Scientist: Which surface does this minibinder cover on its target, a DUF982 domain-containing protein from Pseudomonadota?

The target sequence is: MQTAWFSKPVVVSVGVAGGIRNLSNTQQAIELLTTHWRDAGSLKHQSALRACRRAMSGDLPPEIAREAFVEAAREAHILVEQVQPDRE

The starting binder is: SGYSKRILKKIMAHDRKRIKRLLKKGDVKKAEQAGRDLQEEGLDVDTPENKKLFVAFLAEQIKEAEKAGPKKFKKLIARLKALKKKVAQ

Here is the predicted structure of the unmutated complex.
């Protein structure tokens, strides 16, 4: 099975300058989870990897994998929470 | 900790539907794979509350598999019973 697409991207901040990435599918999520992950080996990290791999196999809805990834990204402090669009 | 309660409930709802469909089709090979997937999910069930939910879910799936064909799904049933016992510890 190939990558599974999220219905809504996950926005993360990665790298030295805090570059913004939109992650739209499980392949992109797995690449991040398996390279330079801050809290590698945590239970949320392992759960997100497992969920994303199940989604690629067609054995789990991609939206559930997205939610597990968001929890792992929040734990790793890379999740970009969208704020109000009108800022002065 | 592993899965949050909310995510575990979504996984169980998905797997309940998947297993029901596989049992109805008589797809023994894929049903046994679903059982192995549940065994891996048990690794991420770490709180007493989540263990209770997962044990109840496993009991439900054992009952459904027995209804569908106790001899036909014998390996699946055995795996689910062993997993239920392990998680309940």
């Amino acid at each position: 099975m190939q990558t599974a697409w999220f219905s809504k991207p996950v926005v993360v901040s990665v790298g030295v300058a805090g570059g913004i990435r939109n992650l739209s599918n499980t392949q992109q999520a797995i690449e991040l989870l398996t390279t330079h992950w801050r809290d590698a080996g945590s239970l949320k990290h392992q759960s997100a990897l497992r969920a994303c791999r199940r989604a690629m196999s067609g054995d789990l809805p991609p939206e559930i994998a997205r939610e597990a990834f968001v929890e792992a990204a929040r734990e790793a402090h890379i999740l970009v929470e969208q704020v109000q669009p009108d800022r002065e | 900790s592993g899965y949050s309660k909310r995510i575990l409930k979504k996984i169980m709802a998905h797997d309940r539907k998947r297993i029901k469909r596989l049992l109805k089709k008589g797809d023994v090979k894929k049903a046994e794979q679903a059982g192995r997937d549940l065994q891996e999910e048990g690794l991420d069930v770490d709180t007493p509350e989540n263990k209770k939910l997962f044990v109840a879910f496993l009991a439900e799936q054992i009952k459904e598999a027995e209804k569908a064909g106790p001899k036909k799904f014998k390996k699946l049933i055995a795996r689910l019973k062993a997993l239920k016992k392990k998680v309940a510890q």

Colleague: It covers two helices and the loop between them. One target helix presents Ser47, Arg50 and Arg54, the loop carries Asp59, Leu60 and Pro61, and the other helix offers Ile64, Glu67, Ala68 and Glu71. Nothing here is measured: the structures are computed, and each effect is judged from the predicted interface. Every step edits the parent, meaning the best design so far.

Scientist: What happens on changing binder histidine 14 to aspartate?

Colleague: His14, in the binder's first helix, lies against target Leu60 and Pro61 and hydrogen bonds to the backbone of Asp59. The edit is a predicted loss and is dropped. No reliable pose emerges, though a short, negative side chain probably covers the loop poorly and may repel Asp59.

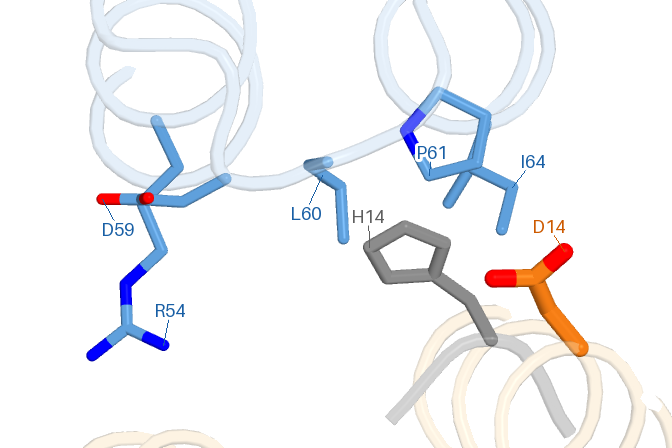
Histidine 14 to aspartate near target Asp59, Leu60 and Pro61, with the old side chain gray, the new one orange and target residues blue. In every panel, a dashed line is a polar contact in that particular model; the description keeps to bonds found in a majority of the models.

Scientist: And aspartate 37 to asparagine?

Colleague: Asp37, in the binder's second helix, sits near the like charge of target Asp59. The edit is predicted to be neutral, so the parent stays. Asn37 only grazes target Arg54 and Asp59; any relief from repulsion may be offset by weaker attraction to the arginine.

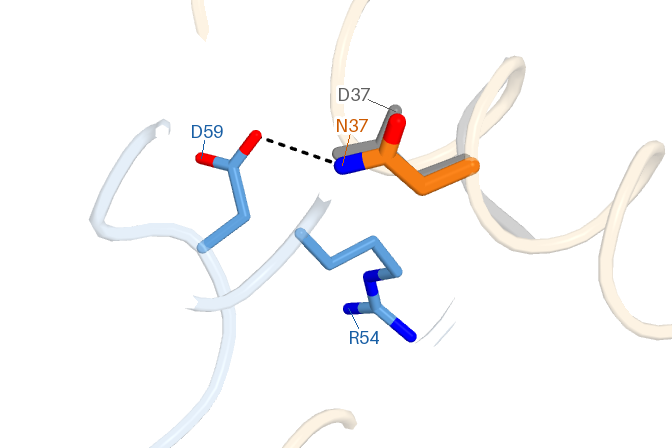
Aspartate 37 to asparagine, with target Arg54 and Asp59.

Scientist: What about leucine 43 to methionine, in the same helix?

Colleague: Binder Leu43 hardly reaches target Arg50. Computed binding is about the same, and leucine remains. Methionine just brushes Arg50 and the target's own Leu43, which suggests a peripheral position.

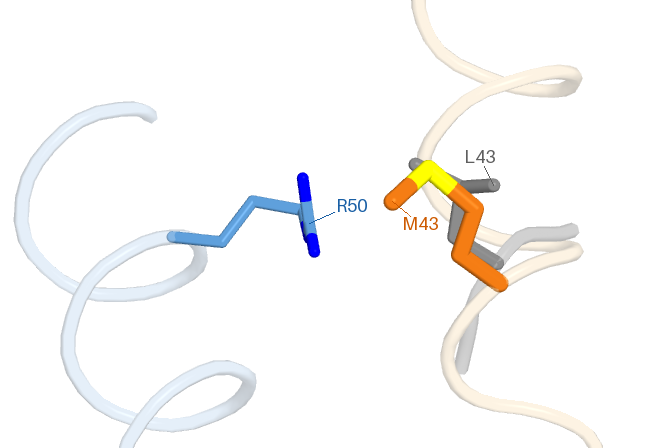
Binder leucine 43 to methionine, beside target Arg50.

Scientist: How does isoleucine 7 to lysine fare?

Colleague: Ile7, in the first helix, rests on target Glu67, Ala68 and Glu71. This step brings a large predicted loss and is discarded. The binder has no dependable placement. Despite the nearby acids, the site probably suits a nonpolar group lying against the alanine and the glutamates' carbon chains.

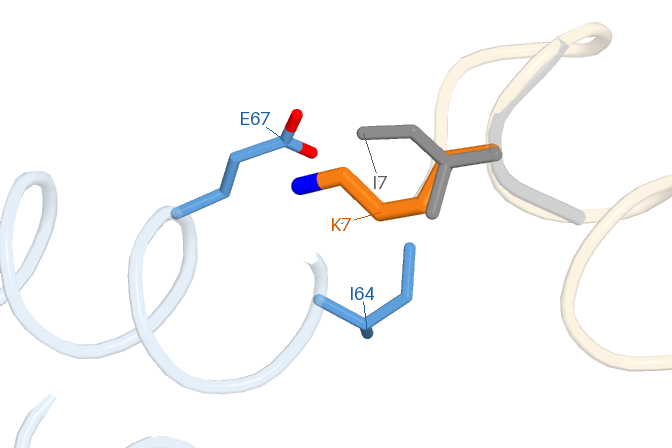
Isoleucine 7 to lysine near target Ile64 and Glu67, with the old binder overlaid on the new pose.

Scientist: Suppose isoleucine 7 to methionine comes with glutamate 41 to valine?

Colleague: Ile7 has that same packing, while Glu41, in the second helix, forms a salt bridge with target Arg54. Computed binding goes down sharply, so neither edit is kept. The pose is too uncertain to interpret. Losing isoleucine's branched shape or glutamate's charge could each matter, and this step cannot separate them.

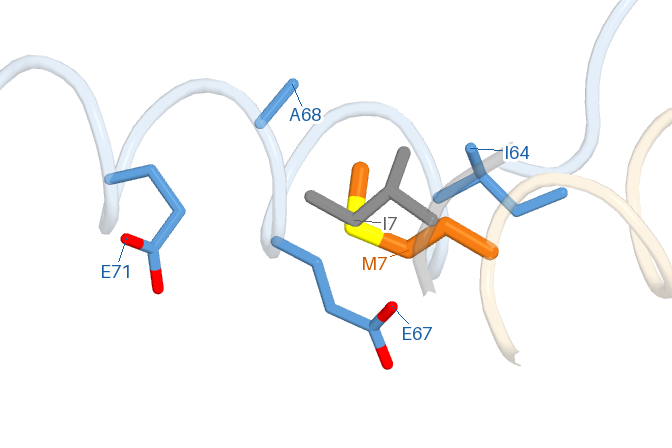
Isoleucine 7 to methionine, with target Ile64, Glu67, Ala68 and Glu71.

Scientist: What does aspartate 44 to serine do?

Colleague: Asp44, in the second helix, packs and hydrogen bonds with target Ser47 and makes a salt bridge to Arg50. The edit is predicted to strengthen binding greatly, and this design becomes the parent. Ser44 hydrogen bonds to both residues. Target Arg50 also gains a hydrogen bond to the backbone of binder Glu40 and a salt bridge with binder Glu41. The smaller side chain may let the arginine settle against the helix.

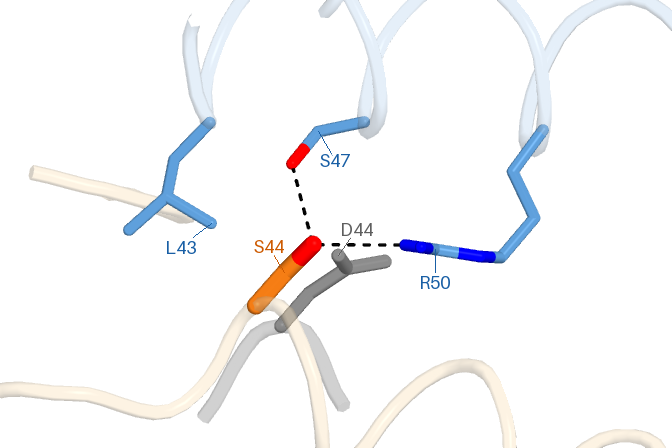
Aspartate 44 to serine, with target Leu43, Ser47 and Arg50.

Scientist: On that parent, what about aspartate 15 to glutamine with leucine 43 to lysine?

Colleague: Asp15, in the first helix, has a salt bridge to target Arg54, and binder Leu43 skims target Leu43 and Arg50. The pair is predicted to be strongly deleterious and is set aside. Gln15 scarcely meets target Asp59, Lys43 scarcely meets Arg50, and binder Glu41 loses its bridge to Arg50. Binder Asp37 now pairs with Arg54, apparently without compensating. Removing an acid and adding a base could both be costly near these arginines.

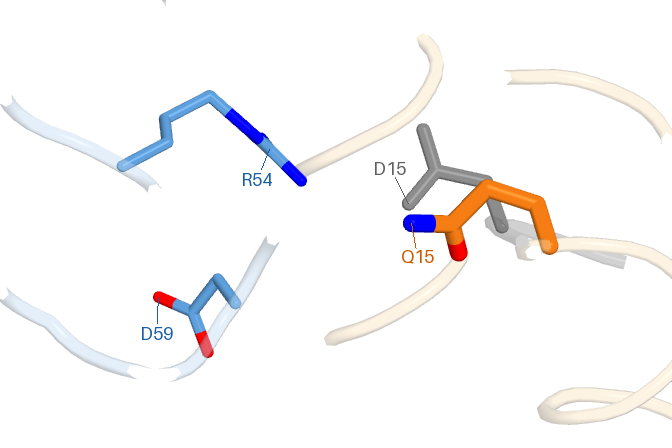
Aspartate 15 to glutamine, with target Arg54 and Asp59.

Scientist: And aspartate 15 to tyrosine with serine 44 to histidine?

Colleague: Asp15 pairs with target Arg54, and Ser44 bonds to target Ser47 and Arg50. There is a large predicted loss, so the parent stands. Tyr15 makes only glancing contact with target Asp59, while His44 packs and bonds with Arg50 but leaves Ser47. The binder's N-terminal contacts rearrange, and its His14 loses hold of Asp59. The bulkier residues may shift the binder, though neither is isolated as the cause.

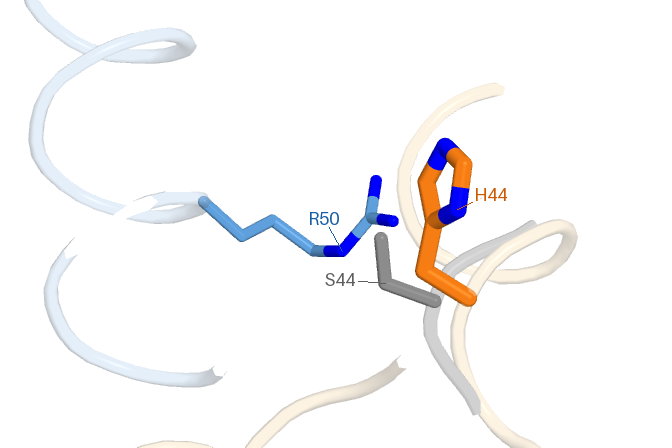
Serine 44 to histidine beside target Arg50, with the old binder overlaid on the new pose.

Scientist: What follows from glutamate 41 to arginine?

Colleague: In this parent, Glu41 bridges to target Arg50 and Arg54. Computed binding goes down steeply, and the edit is rejected. The model finds no trustworthy arrangement, plausibly because the new positive charge repels both arginines.

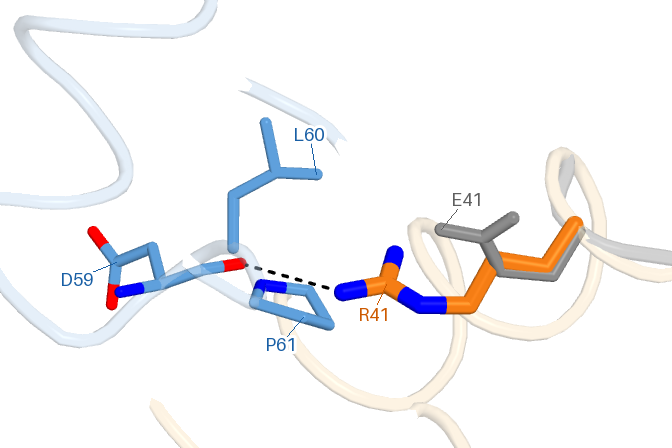
Glutamate 41 to arginine, with target Asp59, Leu60 and Pro61 and the old binder overlaid on the new pose.

Scientist: How about isoleucine 7 to phenylalanine plus arginine 18 to lysine?

Colleague: Ile7 lies on target Glu67 and Glu71. Arg18, farther along the first helix, packs against target Asp59 in a salt bridge, close to the like charge of Arg54. Together the edits are predicted to weaken binding greatly, and both are dropped. Phe7 contacts target Ile64, Glu67 and Ala68, and Lys18 keeps the bridge. However, binder Ser4 loses its hydrogen bond to Glu71, and binder Lys10 comes off Ile64. The ring may displace its neighbours, but the edit at 18 could also contribute.

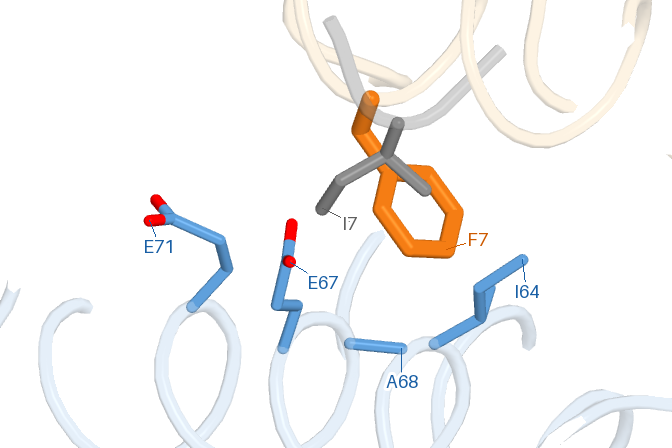
Isoleucine 7 to phenylalanine, with target Ile64, Glu67, Ala68 and Glu71.

Scientist: What about histidine 14 to tyrosine with glutamate 41 to threonine?

Colleague: His14 covers target Asp59, Leu60 and Pro61 and bonds to the Asp59 backbone, while Glu41 pairs with target Arg50 and Arg54. This is a predicted gain, and both edits enter the parent. Tyr14 covers the same loop without the hydrogen bond, and Thr41 hardly reaches the arginines. Elsewhere, binder Tyr3 bonds to the backbone of target Ser47, and binder Ile11 and Asp37 pack against target Leu60 and Arg54, respectively. Better overall seating may outweigh the lost polar contacts, though neither edit can take the credit alone.

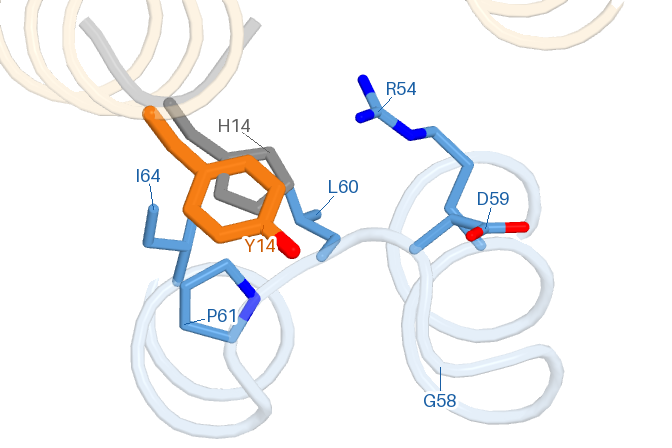
Histidine 14 to tyrosine, with target Asp59, Leu60, Pro61 and their neighbours.

Scientist: And isoleucine 7 to glutamate with threonine 41 to asparagine?

Colleague: Ile7 sits on target Glu67, Ala68 and Glu71, and Thr41 is at the fringe of the arginines. The predicted loss is large, leaving the parent unchanged. No pose is convincing. An acid among the target's glutamates is a likely problem, although an effect of Asn41 cannot be excluded.

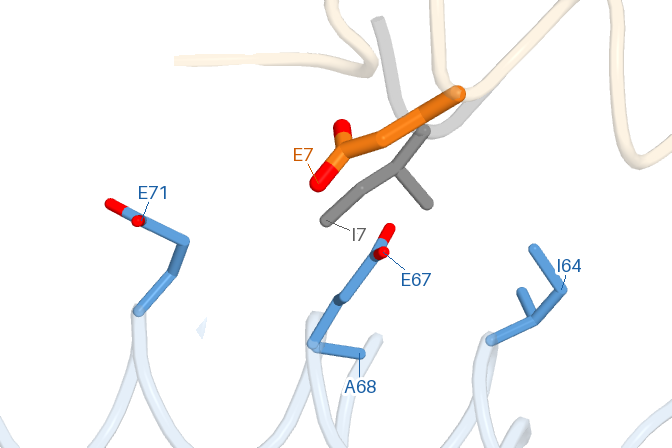
Isoleucine 7 to glutamate, with target Ile64, Glu67, Ala68 and Glu71.

Scientist: What does glutamate 40 to arginine do?

Colleague: Glu40, in the second helix, meets target Arg50 through packing, a salt bridge and a backbone hydrogen bond. The edit is predicted to be neutral and is not adopted. Arg40 retains only the backbone bond, so the side chain contacts seem dispensable here.

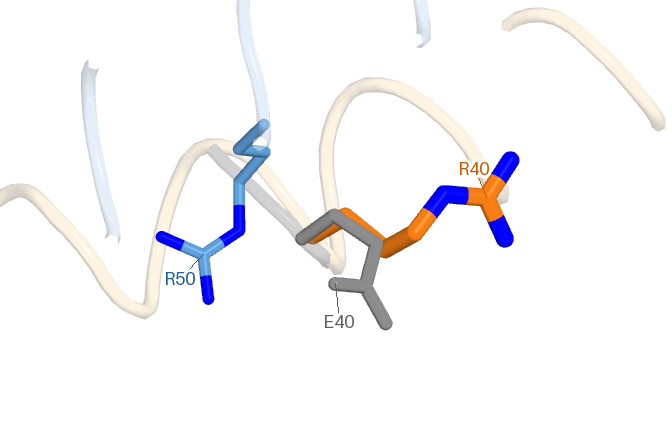
Glutamate 40 to arginine, beside target Arg50.

Scientist: And binder leucine 43 to alanine?

Colleague: In this parent, the leucine leans on target Arg50. Computed binding holds about level, so leucine stays. Alanine only brushes target Leu43 and Arg50, suggesting that the lost packing contributes little.

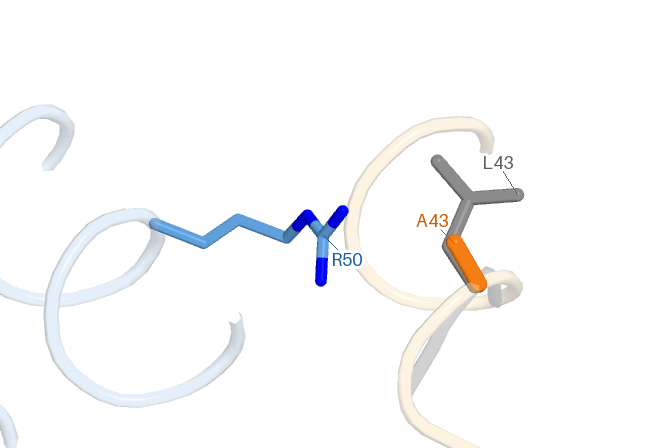
Binder leucine 43 to alanine, beside target Arg50.

Scientist: What if the step changes serine 44 to aspartate, the starting residue?

Colleague: Ser44 hydrogen bonds to target Ser47 and Arg50. The reversal is predicted to be deleterious, and serine is retained. Asp44 packs against both, bonds to Ser47 and restores the salt bridge to Arg50. Those contacts do not explain the loss, but the preference for serine now appears in both backgrounds.

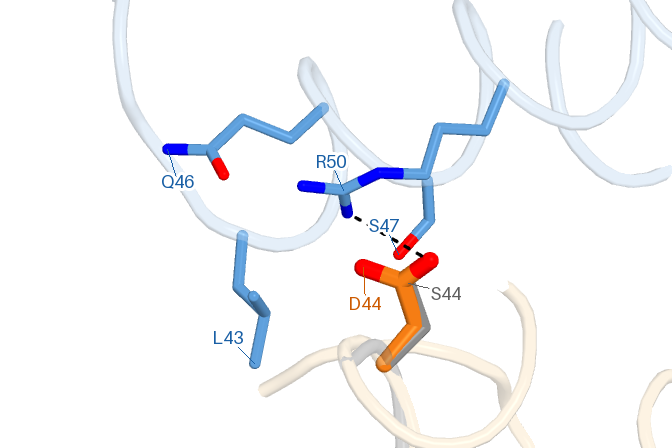
Serine 44 to aspartate, with target Leu43, Gln46, Ser47 and Arg50.

Scientist: How do serine 1 to tyrosine and glutamate 40 to glutamine fare together?

Colleague: Ser1, in the binder's opening loop, bonds backbone to backbone with target Lys44, and Glu40 engages target Arg50. Computed binding goes down, so neither edit carries forward. Both backbone bonds and the packing against Arg50 survive, but the salt bridge goes. Since arginine at 40 loses that bridge without a clear cost, tyrosine or the combination may be responsible; the contacts leave it unexplained.

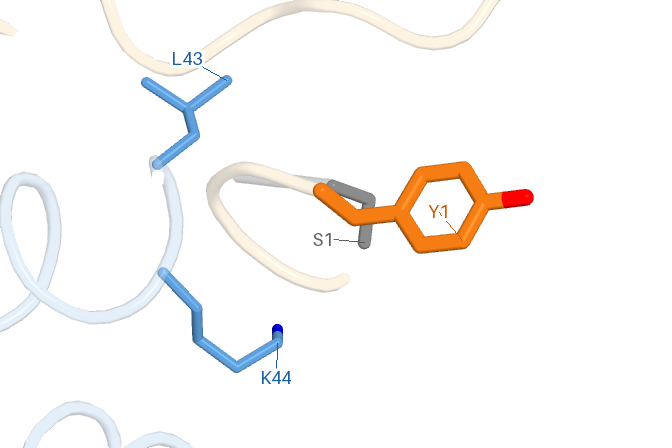
Serine 1 to tyrosine, with target Leu43 and Lys44.

Scientist: What about arginine 18 to tyrosine?

Colleague: Arg18 forms its salt bridge with target Asp59, near Arg54. The edit is predicted to weaken binding severely and is discarded. Tyr18 lies against both but cannot replace the charge pair, and binder Ile11 and Asp37 lose their packing against target Leu60 and Arg54. The bridge probably helps position the binder over the loop.

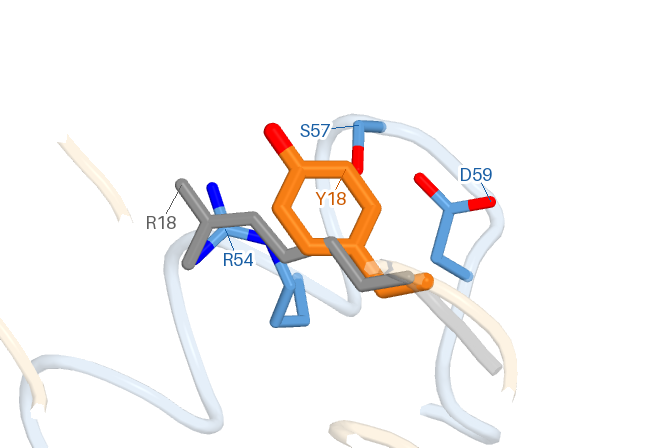
Arginine 18 to tyrosine near target Arg54, Ser57 and Asp59, with the old binder overlaid on the new pose.

Scientist: And isoleucine 7 to lysine on the current parent?

Colleague: Ile7 still rests on target Glu67, Ala68 and Glu71. Again there is a large predicted loss, and isoleucine stays. The binder cannot be placed reliably, suggesting that the gains elsewhere do not make up for a charge at this packing site.

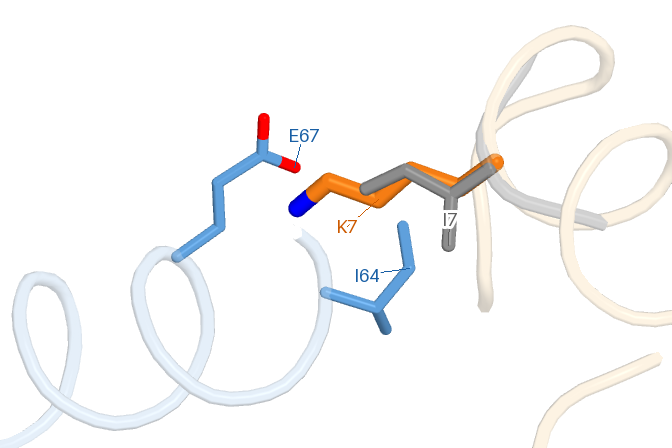
Isoleucine 7 to lysine near target Ile64 and Glu67, with the old binder overlaid on the new pose.

Scientist: Which design comes out best?

Colleague: The one carrying aspartate 44 to serine, histidine 14 to tyrosine and glutamate 41 to threonine. It shows a large predicted gain over the start, with a confidently modelled interface.

Its sequence is: SGYSKRILKKIMAYDRKRIKRLLKKGDVKKAEQAGRDLQETGLSVDTPENKKLFVAFLAEQIKEAEKAGPKKFKKLIARLKALKKKVAQ

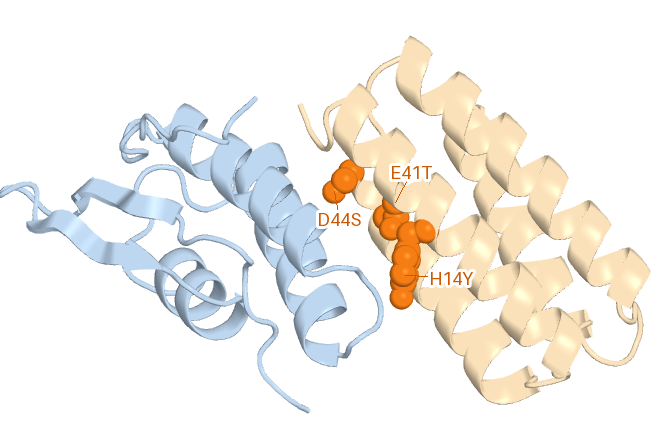
The final complex, with the target pale blue, the binder pale orange and side chains that differ from the start as orange spheres.

Scientist: So what does this target want from a binder?

Colleague: The predictions favor a first helix with nonpolar packing flanked by matching charges. Binder Ile7 lies over target Ala68 and the neighbouring glutamates, Ile11 over Leu60 and Ile64, and a ring at 14 over the loop. Around them, binder Arg6 and Lys10 pair with target Glu67, Asp15 with Arg54, and Arg18 with Asp59. Support for positions 6, 10 and 11 comes from modelled contacts alone, and Asp15 is only ever replaced alongside another edit.

On the second helix, they favor a small hydrogen-bonding serine at 44, facing target Ser47 and Arg50, even over a salt-bridging aspartate. Binder positions 40 and 43 tolerate the single edits tried, and threonine serves at 41 when paired with Tyr14. The predictions argue against a charge at 7, an acid at 14, arginine at 41, or trading the positive charge at 18 for an aromatic ring.